The target is the bacterial large ribosomal subunit protein uL18, which associates with 5S ribosomal RNA.

Target sequence: MKLKNRSSAKVTKRLKNKARIRKKVDGSAERPRLAVYRSGRHVYAQIIDDSTGKTLVSFSTLQGDIKAKNIDSAKKVGAELAKLALSKNIKNVVFDRSGYVFHGRVKAVADGAREAGLSF

The binder is a nanobody with this starting sequence: QVQLVESGGGLVQAGGSLRLSCTASGRGVSKFNFAWFRQAPGKEREFLATVIGRSGSTYYMDSVKGRFTISRDKGKNTVYLQMDSLKPEDTAVYYCTAWDLGPGGKSYWGQGTQVTVSS

Predicted starting complex, target first:
């Protein structure tokens, strides 16, 4: 899929990196893809079956009592996503940093998901 | 290869208790995560509780929180589900499942144990 440039140079660079990573990271029904996205002050995480294009579970800082822009809240997003995934018998995923650097809030989502029982 | 065997099911009156056991055998099982699911007739399999192999942390579905307790022996070979204040709605086949921590880790299921709660 070709992404259009709609905003700042920073957003355009991330979208190019995201497309590059997607060529190497692909989910399946057996091992779906855990993707992370940041938009303003929020962190979003989804688990996607790329064979069908279906989002299996999702969670974000917009949901529940999570209002944070920090590392701890991103970690909680990862943990809550993992609990939802496990409730649907999703145990094994492939992590997709979605063009972001694997650091800060993005790394925190991965850490929280692993601590809550997801394997990747 | 890894095998999981559930036991402890049976017939119990409403308000009663049962303790289910899941005995794991095989290489590396001491580090696996474990969970309990159940399936009532005509319904989809329902997650109940999990215990994380690395941390020992536990998570529960709201419908069973406070009534059910998942625990693990110190040898990490047996996982328990203590079920208190049982209701007829808890009647189901109860399944143990376990999975490896690493990327591409395998997932295993037991054959299930029947729990019947009479009114």
């Amino acid at each position: 899929m070709k992404l259009k440039n709609r905003s700042s140079a920073k957003v355009t660079k991330r979208l190019k990196n995201k497309a590059r990573i997607r060529k190497k990271v692909d989910g399946s029904a057996e091992r779906p893809r855990l993707a992370v996205y940041r938009s303003g002050r929020h962190v979003y995480a989804q688990i996607i079956d790329d064979s069908t294009g279906k989002t299996l579970v999702s969670f974000s800082t917009l949901q529940g009592d999570i209002k944070a822009k920090n590392i701890d809240s991103a970690k909680k997003v990862g943990a809550e996503l993992a609990k939802l995934a496990l409730s649907k018998n999703i145990k094994n995923v492939v992590f997709d940093r979605s063009g972001y650097v694997f650091h800060g809030r993005v790394k925190a989502v991965a850490d929280g998901a692993r601590e809550a029982g997801l394997s990747f | 290869q890894v095998q999981l065997v559930e036991s402890g099911g049976g017939l119990v009156q409403a308000g009663g208790s049962l303790r289910l056991s899941c005995t794991a055998s095989g290489r590396g099982v001491s580090k696996f995560n474990f969970a309990w699911f159940r399936q009532a007739p005509g319904k989809e399999r329902e997650f109940l509780a999990t215990v994380i192999g690395r941390s020992g942390s536990t998570y529960y579905m709201d419908s069973v929180k406070g009534r059910f307790t998942i625990s693990r022996d110190k040898g990490k070979n047996t996982v328990y589900l203590q079920m208190d204040s049982l209701k007829p709605e808890d009647t189901a086949v109860y399944y143990c499942t376990a999975w490896d921590l690493g990327p591409g880790g395998k997932s295993y299921w037991g054959q299930g144990t029947q729990v019947t709660v009479s009114s």

The site combines helical target residues (K83, L86, S87, E115, A116) with loop residues (R31, N89, K91, N92, G117, S119, F120). The nanobody meets it with its three binding loops, CDR1 to CDR3, and part of its framework. Numbering is sequential along each chain and follows no antibody scheme. All structures and effects here come from computational prediction, and none is measured.

Each mutant is built on the running best and compared with it. Substitutions are always in the binder.

## Mutant 1: two glutamines

What happens with Y59->Q in CDR2 and P103->Q in CDR3? Predicted binding is greatly reduced. In the starting design, Y59 rests against target K83 and A116, and P103 against target F120. The mutant cannot be placed reliably, perhaps because flexible polar side chains replace two rings that supplied packing surface.

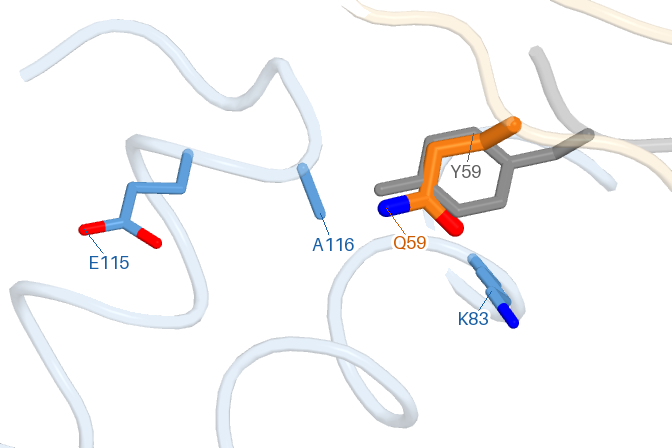
Y59->Q near target K83, E115 and A116, with the old side chain gray, the new one orange and target residues blue. Each close-up shows one of several predicted models, with close polar atoms joined by dashes; the text goes by what most predictions agree on, which may be fewer bonds.

## Mutant 2: exchanging hydrophobic residues

How does I52->F in CDR2 fare with W99->F and L101->Q in CDR3? The predicted effect is strongly negative, and no dependable binding arrangement emerges. Originally, I52 contacts target A116, and the L101 backbone hydrogen-bonds to target S119. W99 lies against target L86 and K91 and bonds to the target's G117 backbone. Phenylalanine lacks tryptophan's ring NH donor, which is one possible cause.

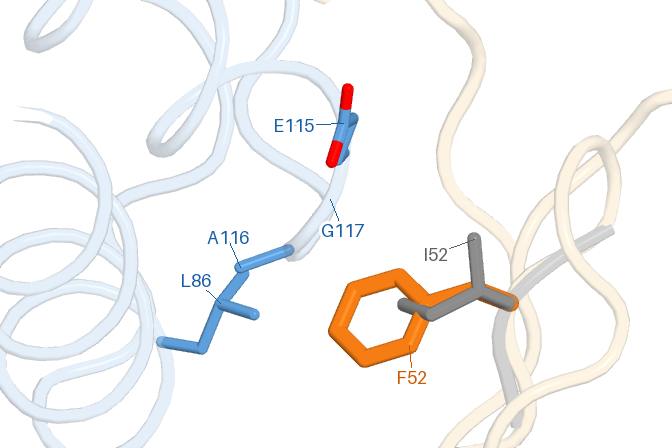
I52->F, overlaid on the earlier design's pose, with target L86, E115, A116 and G117.

## Mutant 3: two glycines

What do S55->G in CDR2 and L101->G do? Predicted binding is essentially unchanged, so the starting design stays. Position 55 has no stable target contact either way, and G101 keeps the backbone hydrogen bond to target S119, which needs no side chain. Elsewhere, binder I52 gains contact with target G117, while binder S107 trades its hydrogen bond to target K91 for packing.

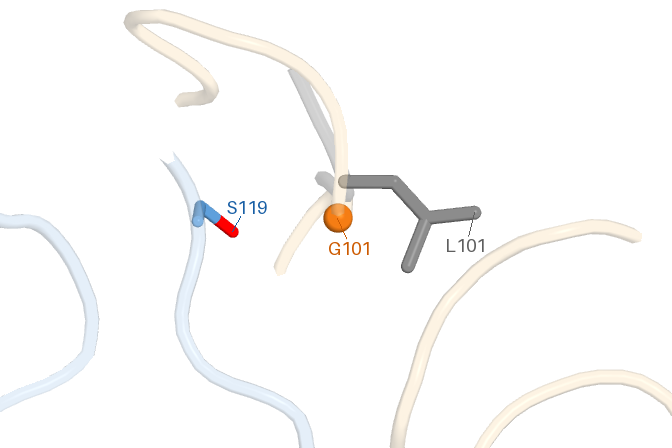
L101->G beside target S119.

## Mutant 4: small polar side chains

What about S55->N with D100->T and G104->T in CDR3? The predicted effect is negative. N55 only grazes target E115, and T104 loses glycine's faint contact with target R31. Binder positions 100 and 101 both lose their backbone hydrogen bonds to target S119, suggesting that CDR3 sits less snugly.

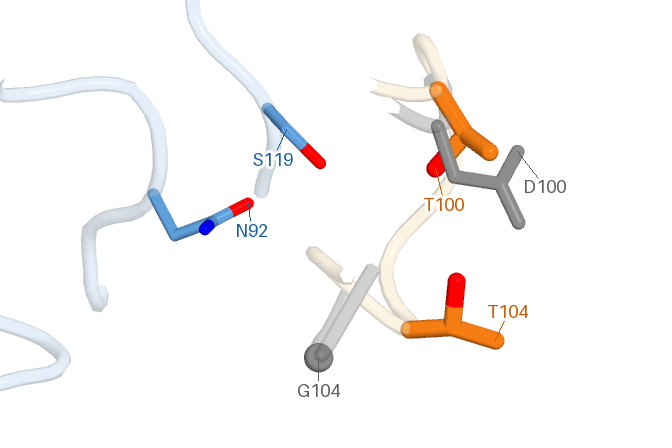
D100->T and G104->T with target N92 and S119.

## Mutant 5: positions 97 and 101

How do T97->Q and L101->H, both in CDR3, affect the design? They reduce predicted binding. T97 both nestles against target K91 and hydrogen-bonds to it. Q97 bonds to target K91 and N89 but gives up the packing. H101 skims several residues without keeping the backbone bond to target S119, and binder S107 loses its bond to target K91. The added bond apparently cannot offset these losses.

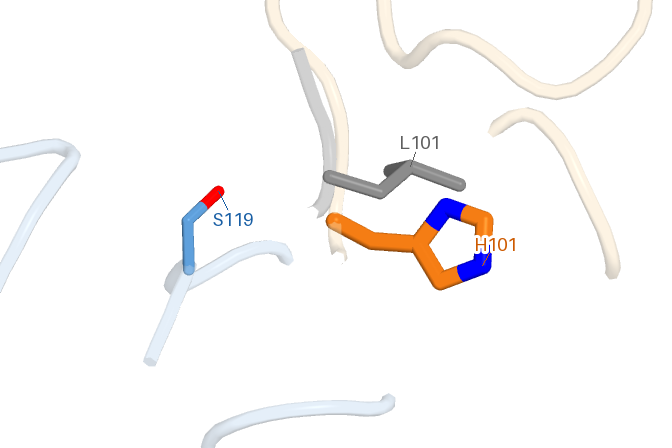
L101->H next to target S119.

## Mutant 6: along CDR3

What follows from L101->V, G102->S and G105->W? Predicted binding is reduced. V101 preserves the backbone bond to target S119, and position 102 remains only lightly engaged. W105 loses the backbone bond that glycine makes to target N92, possibly because accommodating the bulky ring shifts the loop.

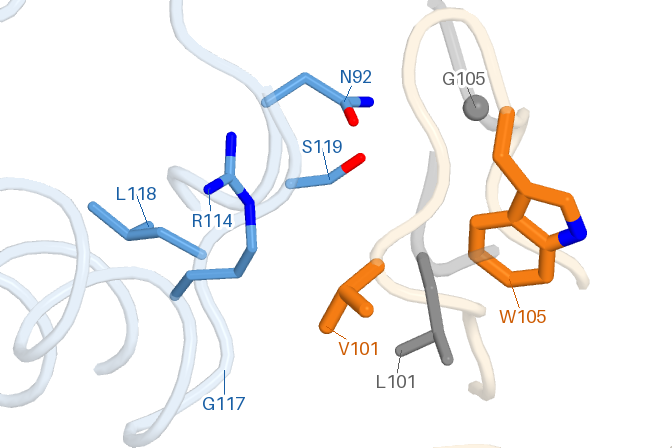
G105->W and L101->V with target N92, R114, G117, L118 and S119.

## Mutant 7: positions 59, 102 and 104

What comes of combining Y59->W, G102->P and G104->D? Predicted binding is improved, and this becomes the running best. W59 keeps tyrosine's contact with target K83, reaches target L86 and hydrogen-bonds to the target's A116 backbone. P102 settles against target F120, which glycine only brushed, while D104 has no stable contact.

Binder L101 loses its backbone bond to target S119, and binder P103 its packing with target F120. The larger ring at 59 and a stiffer loop plausibly outweigh this, though no substitution is tested alone.

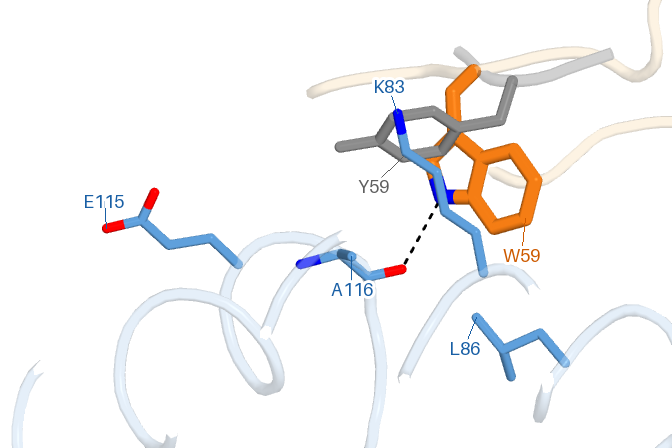
Y59->W among target K83, L86, E115 and A116.

## Mutant 8: two acids and an amide

How does the new running best respond to W59->D, W99->E and G105->Q? The predicted effect is severely negative, leaving no trustworthy placement. Both tryptophans had covered target L86 and donated hydrogen bonds to the target backbone, jobs for which carboxylates are poorly suited. The backbone bond from binder G105 to target N92 may also be disturbed.

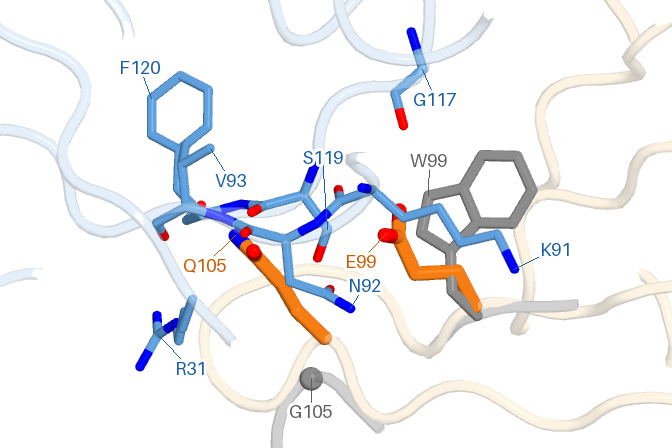
W99->E and G105->Q, overlaid on the earlier pose, with target residues including K91, N92 and G117.

## Mutant 9: tyrosine and valine

What if W59->Y is paired with L101->V? Predicted binding is reduced. Y59 contacts target K83 and A116 but lacks tryptophan's reach to target L86 and its backbone hydrogen bond. Position 101 only brushes target S119 before and after, so the change at 59 is the likelier cause.

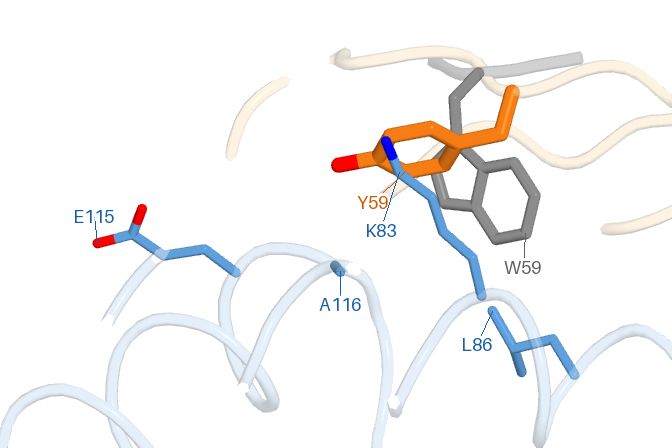
W59->Y with target K83, L86, E115 and A116.

## Mutant 10: isoleucine and glycine

Where do L101->I and S107->G, late in CDR3, lead? The predicted effect is negative. Isoleucine, like leucine, makes only marginal contact with target S119. Glycine removes the hydroxyl that bonds to target K91. Mutant 3 loses that bond without penalty but retains packing there, so losing the contact altogether may be what matters.

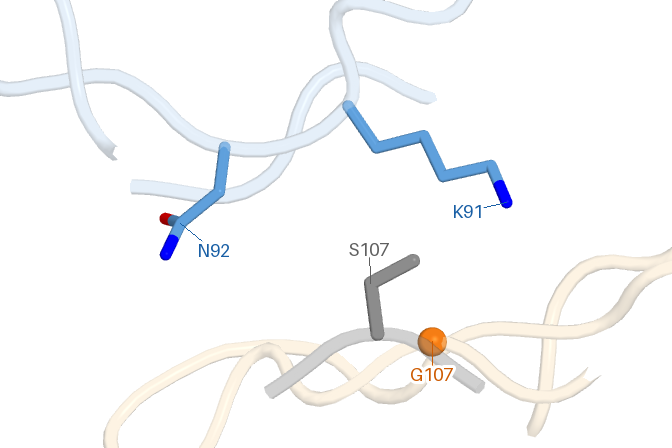
S107->G near target K91 and N92.

## Mutant 11: positions 105 and 107

What is the effect of G105->E with S107->L? Predicted binding is sharply reduced, and the binder's position becomes uncertain. The running best uses the G105 backbone to bond to target N92 and S107 to bond to target K91. Leucine has no hydroxyl and may crowd that lysine, although glutamate could also contribute.

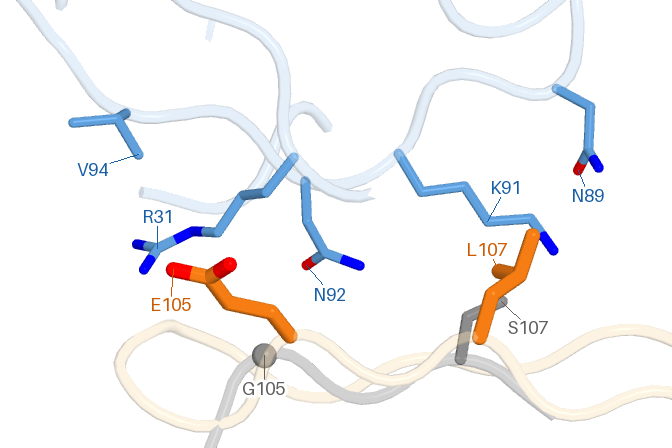
S107->L and G105->E, overlaid on the earlier pose, with target R31, N89, K91, N92 and V94.

## Mutant 12: positions 59, 100 and 102

How do W59->Y, D100->T and P102->G perform together? Their predicted effect is negative. T100 retains the backbone bond to target S119. However, Y59 gives up contact with target L86 and the bond to target A116, while G102 merely grazes target F120. This supports the idea that W59, P102 or both underlie the gain in mutant 7.

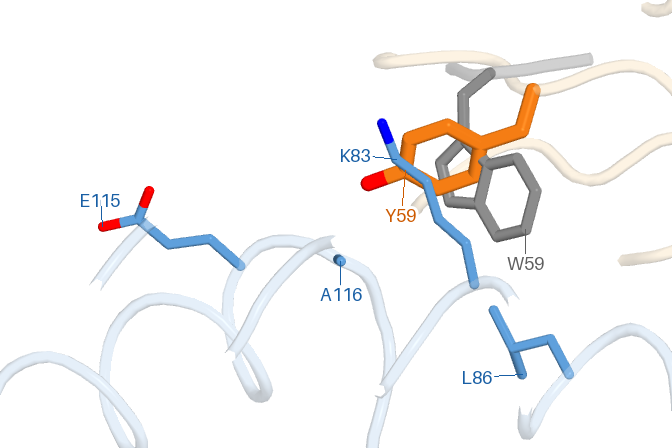
W59->Y beside target K83, L86, E115 and A116.

## Mutant 13: CDR1 and CDR3

What happens when N33->L in CDR1 joins L101->F and G105->S? Predicted binding is greatly reduced, with no reliable complex to inspect. N33 had hydrogen-bonded to the target's G117 backbone, which a leucine side chain cannot do. Added bulk at 101, near target S119, or a less flexible backbone at 105, near target N92, could compound the loss.

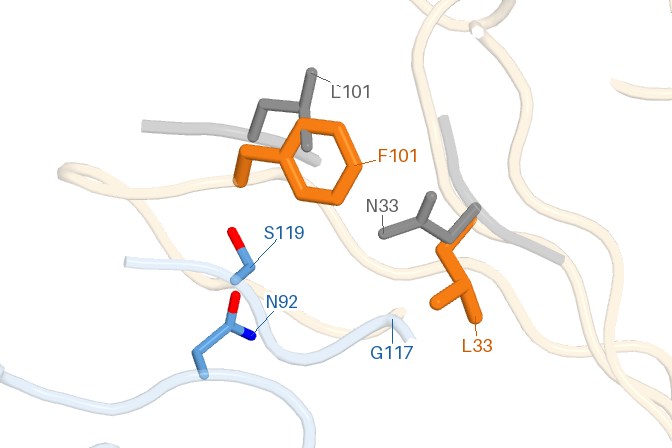
N33->L and L101->F, overlaid on the earlier pose, with target N92, G117 and S119.

## Mutant 14: phenylalanine and isoleucine

What do W59->F and T97->I bring? The predicted effect is strongly negative, and the new contacts cannot be assigned. Both substitutions keep hydrophobic surface but remove a polar group. The likely costs are the hydrogen bonds from W59 to the target's A116 backbone and from T97 to target K91.

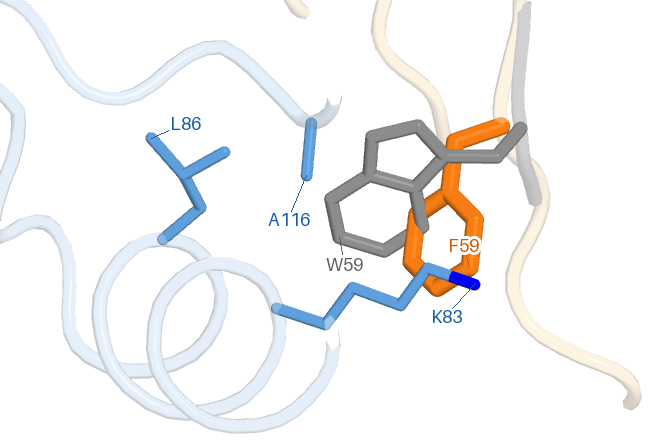
W59->F, overlaid on the earlier pose, with target K83, L86 and A116.

## Mutant 15: positions 97 and 107

And T97->V together with S107->Q? Predicted binding is again much reduced, without a credible placement. Both original residues hydrogen-bond to target K91. Valine resembles threonine in shape but lacks its hydroxyl, and glutamine is longer than serine, suggesting that this lysine favors short polar partners.

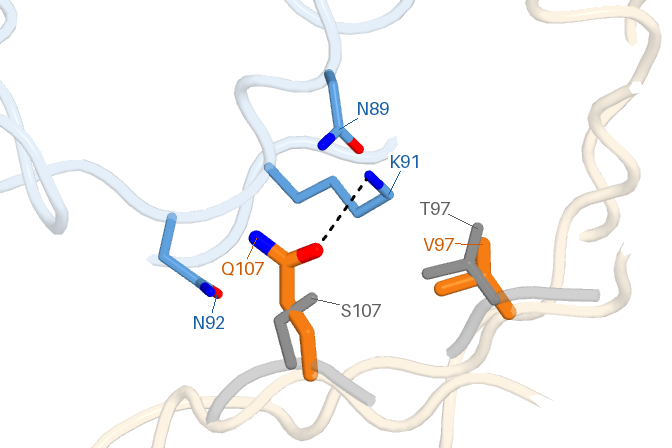
S107->Q and T97->V with target N89, K91 and N92.

## Mutant 16: charged side chains

How does the design take N33->D, D100->E and P102->R? The predicted effect is large and negative, and the arrangement is unresolved. Aspartate cannot donate a side-chain hydrogen bond to the target's G117 backbone as N33 can, and arginine replaces the compact proline against target F120. Either could be responsible, as could a disturbed backbone bond between binder position 100 and target S119.

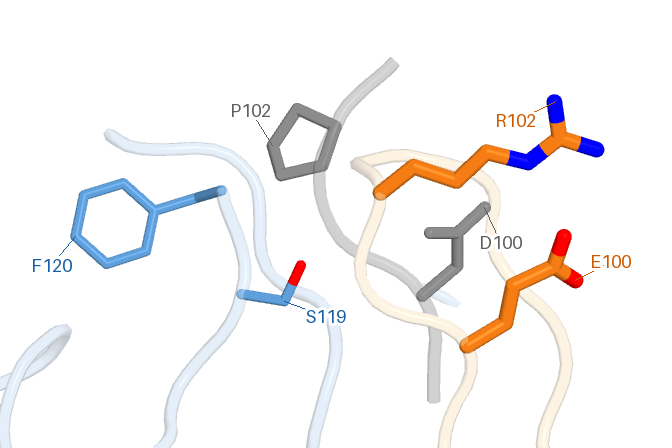
P102->R and D100->E near target S119 and F120.

## Mutant 17: glycine and arginine

What results from D100->G and G105->R? The predicted effect is positive, and both substitutions enter the running best. The backbone bonds from position 100 to target S119 and from 105 to target N92 survive. R105 now lies against target R31, and binder L101 gains packing with target S119.

The neighboring arginines are both positive, but their broad, flat ends can associate despite repulsion. Added packing may outweigh the charge cost, while glycine may let the loop settle. Their separate contributions are unknown.

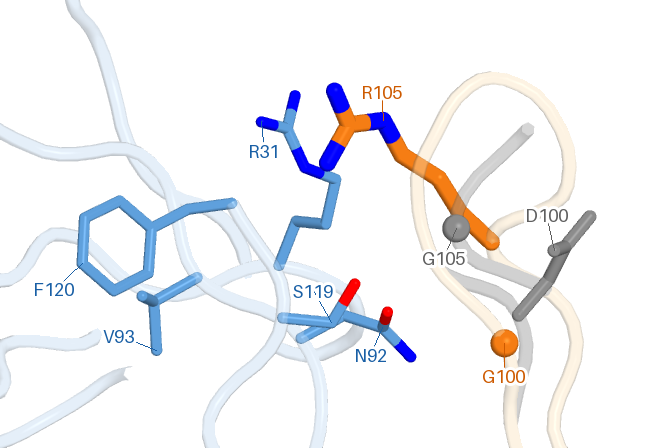
G105->R and D100->G with target R31, N92, V93, S119 and F120.

## Mutant 18: positions 59, 102 and 105

What changes with W59->Y, P102->S and R105->K? Predicted binding is reduced. Y59 keeps only the packing with target K83, and S102 leaves target F120, which binder P103 takes up. K105 loses both the contact with target R31 and the backbone bond to target N92, hinting that charge alone does not reproduce arginine's role. Binder L101 also loses its packing with target S119.

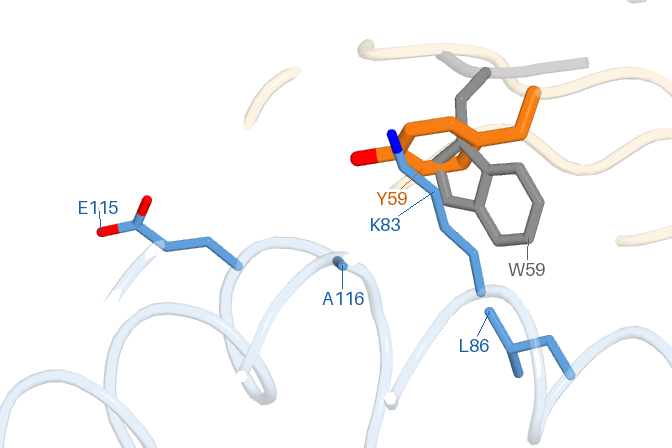
W59->Y alongside target K83, L86, E115 and A116.

## What this target wants

The best design overall is mutant 17, carrying Y59->W, D100->G, G102->P, G104->D and G105->R. Its predicted binding is improved over the start, and its modelled interface is moderately confident.

Final sequence: QVQLVESGGGLVQAGGSLRLSCTASGRGVSKFNFAWFRQAPGKEREFLATVIGRSGSTWYMDSVKGRFTISRDKGKNTVYLQMDSLKPEDTAVYYCTAWGLPPDRKSYWGQGTQVTVSS

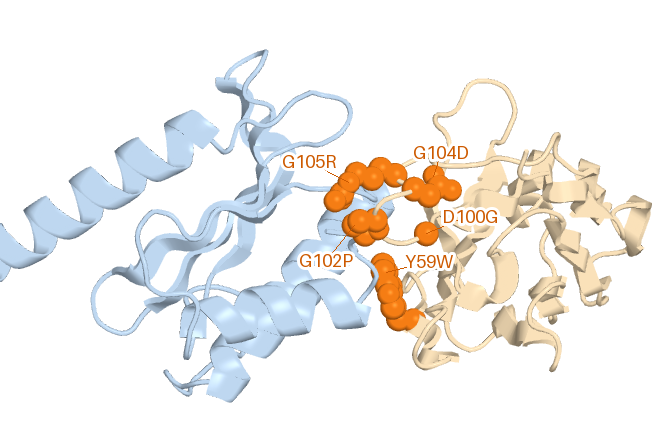
The whole final complex, with the target pale blue, the binder pale orange and side chains that differ from the start as orange spheres.

The predictions favor tryptophans at binder positions 59 and 99, where they cover target L86 and neighboring lysines while bonding to the backbone of target A116 and G117. Binder N33 adds a hydrogen bond to target G117, and the short hydroxyl side chains of binder T97 and S107 hold target K91. Binder I52 contacts target A116. The framework aromatics F37, F47 and W109, never varied here, cover target L86, S87 and N89.

Within CDR3, the favored combination has proline at 102 against target F120, arginine at 105 against target R31, and backbone bonds from 100 and 105 to target S119 and N92. Binder positions 55 and 104 contribute little direct contact, and 101 tolerates glycine in the starting design.

Because every mutant combines substitutions, these individual preferences remain inferences. Taken together, the predictions argue against shrinking the tryptophans, removing hydrogen-bonding groups at 33, 97 or 107, and making CDR3 changes that loosen its backbone bonds without adding packing.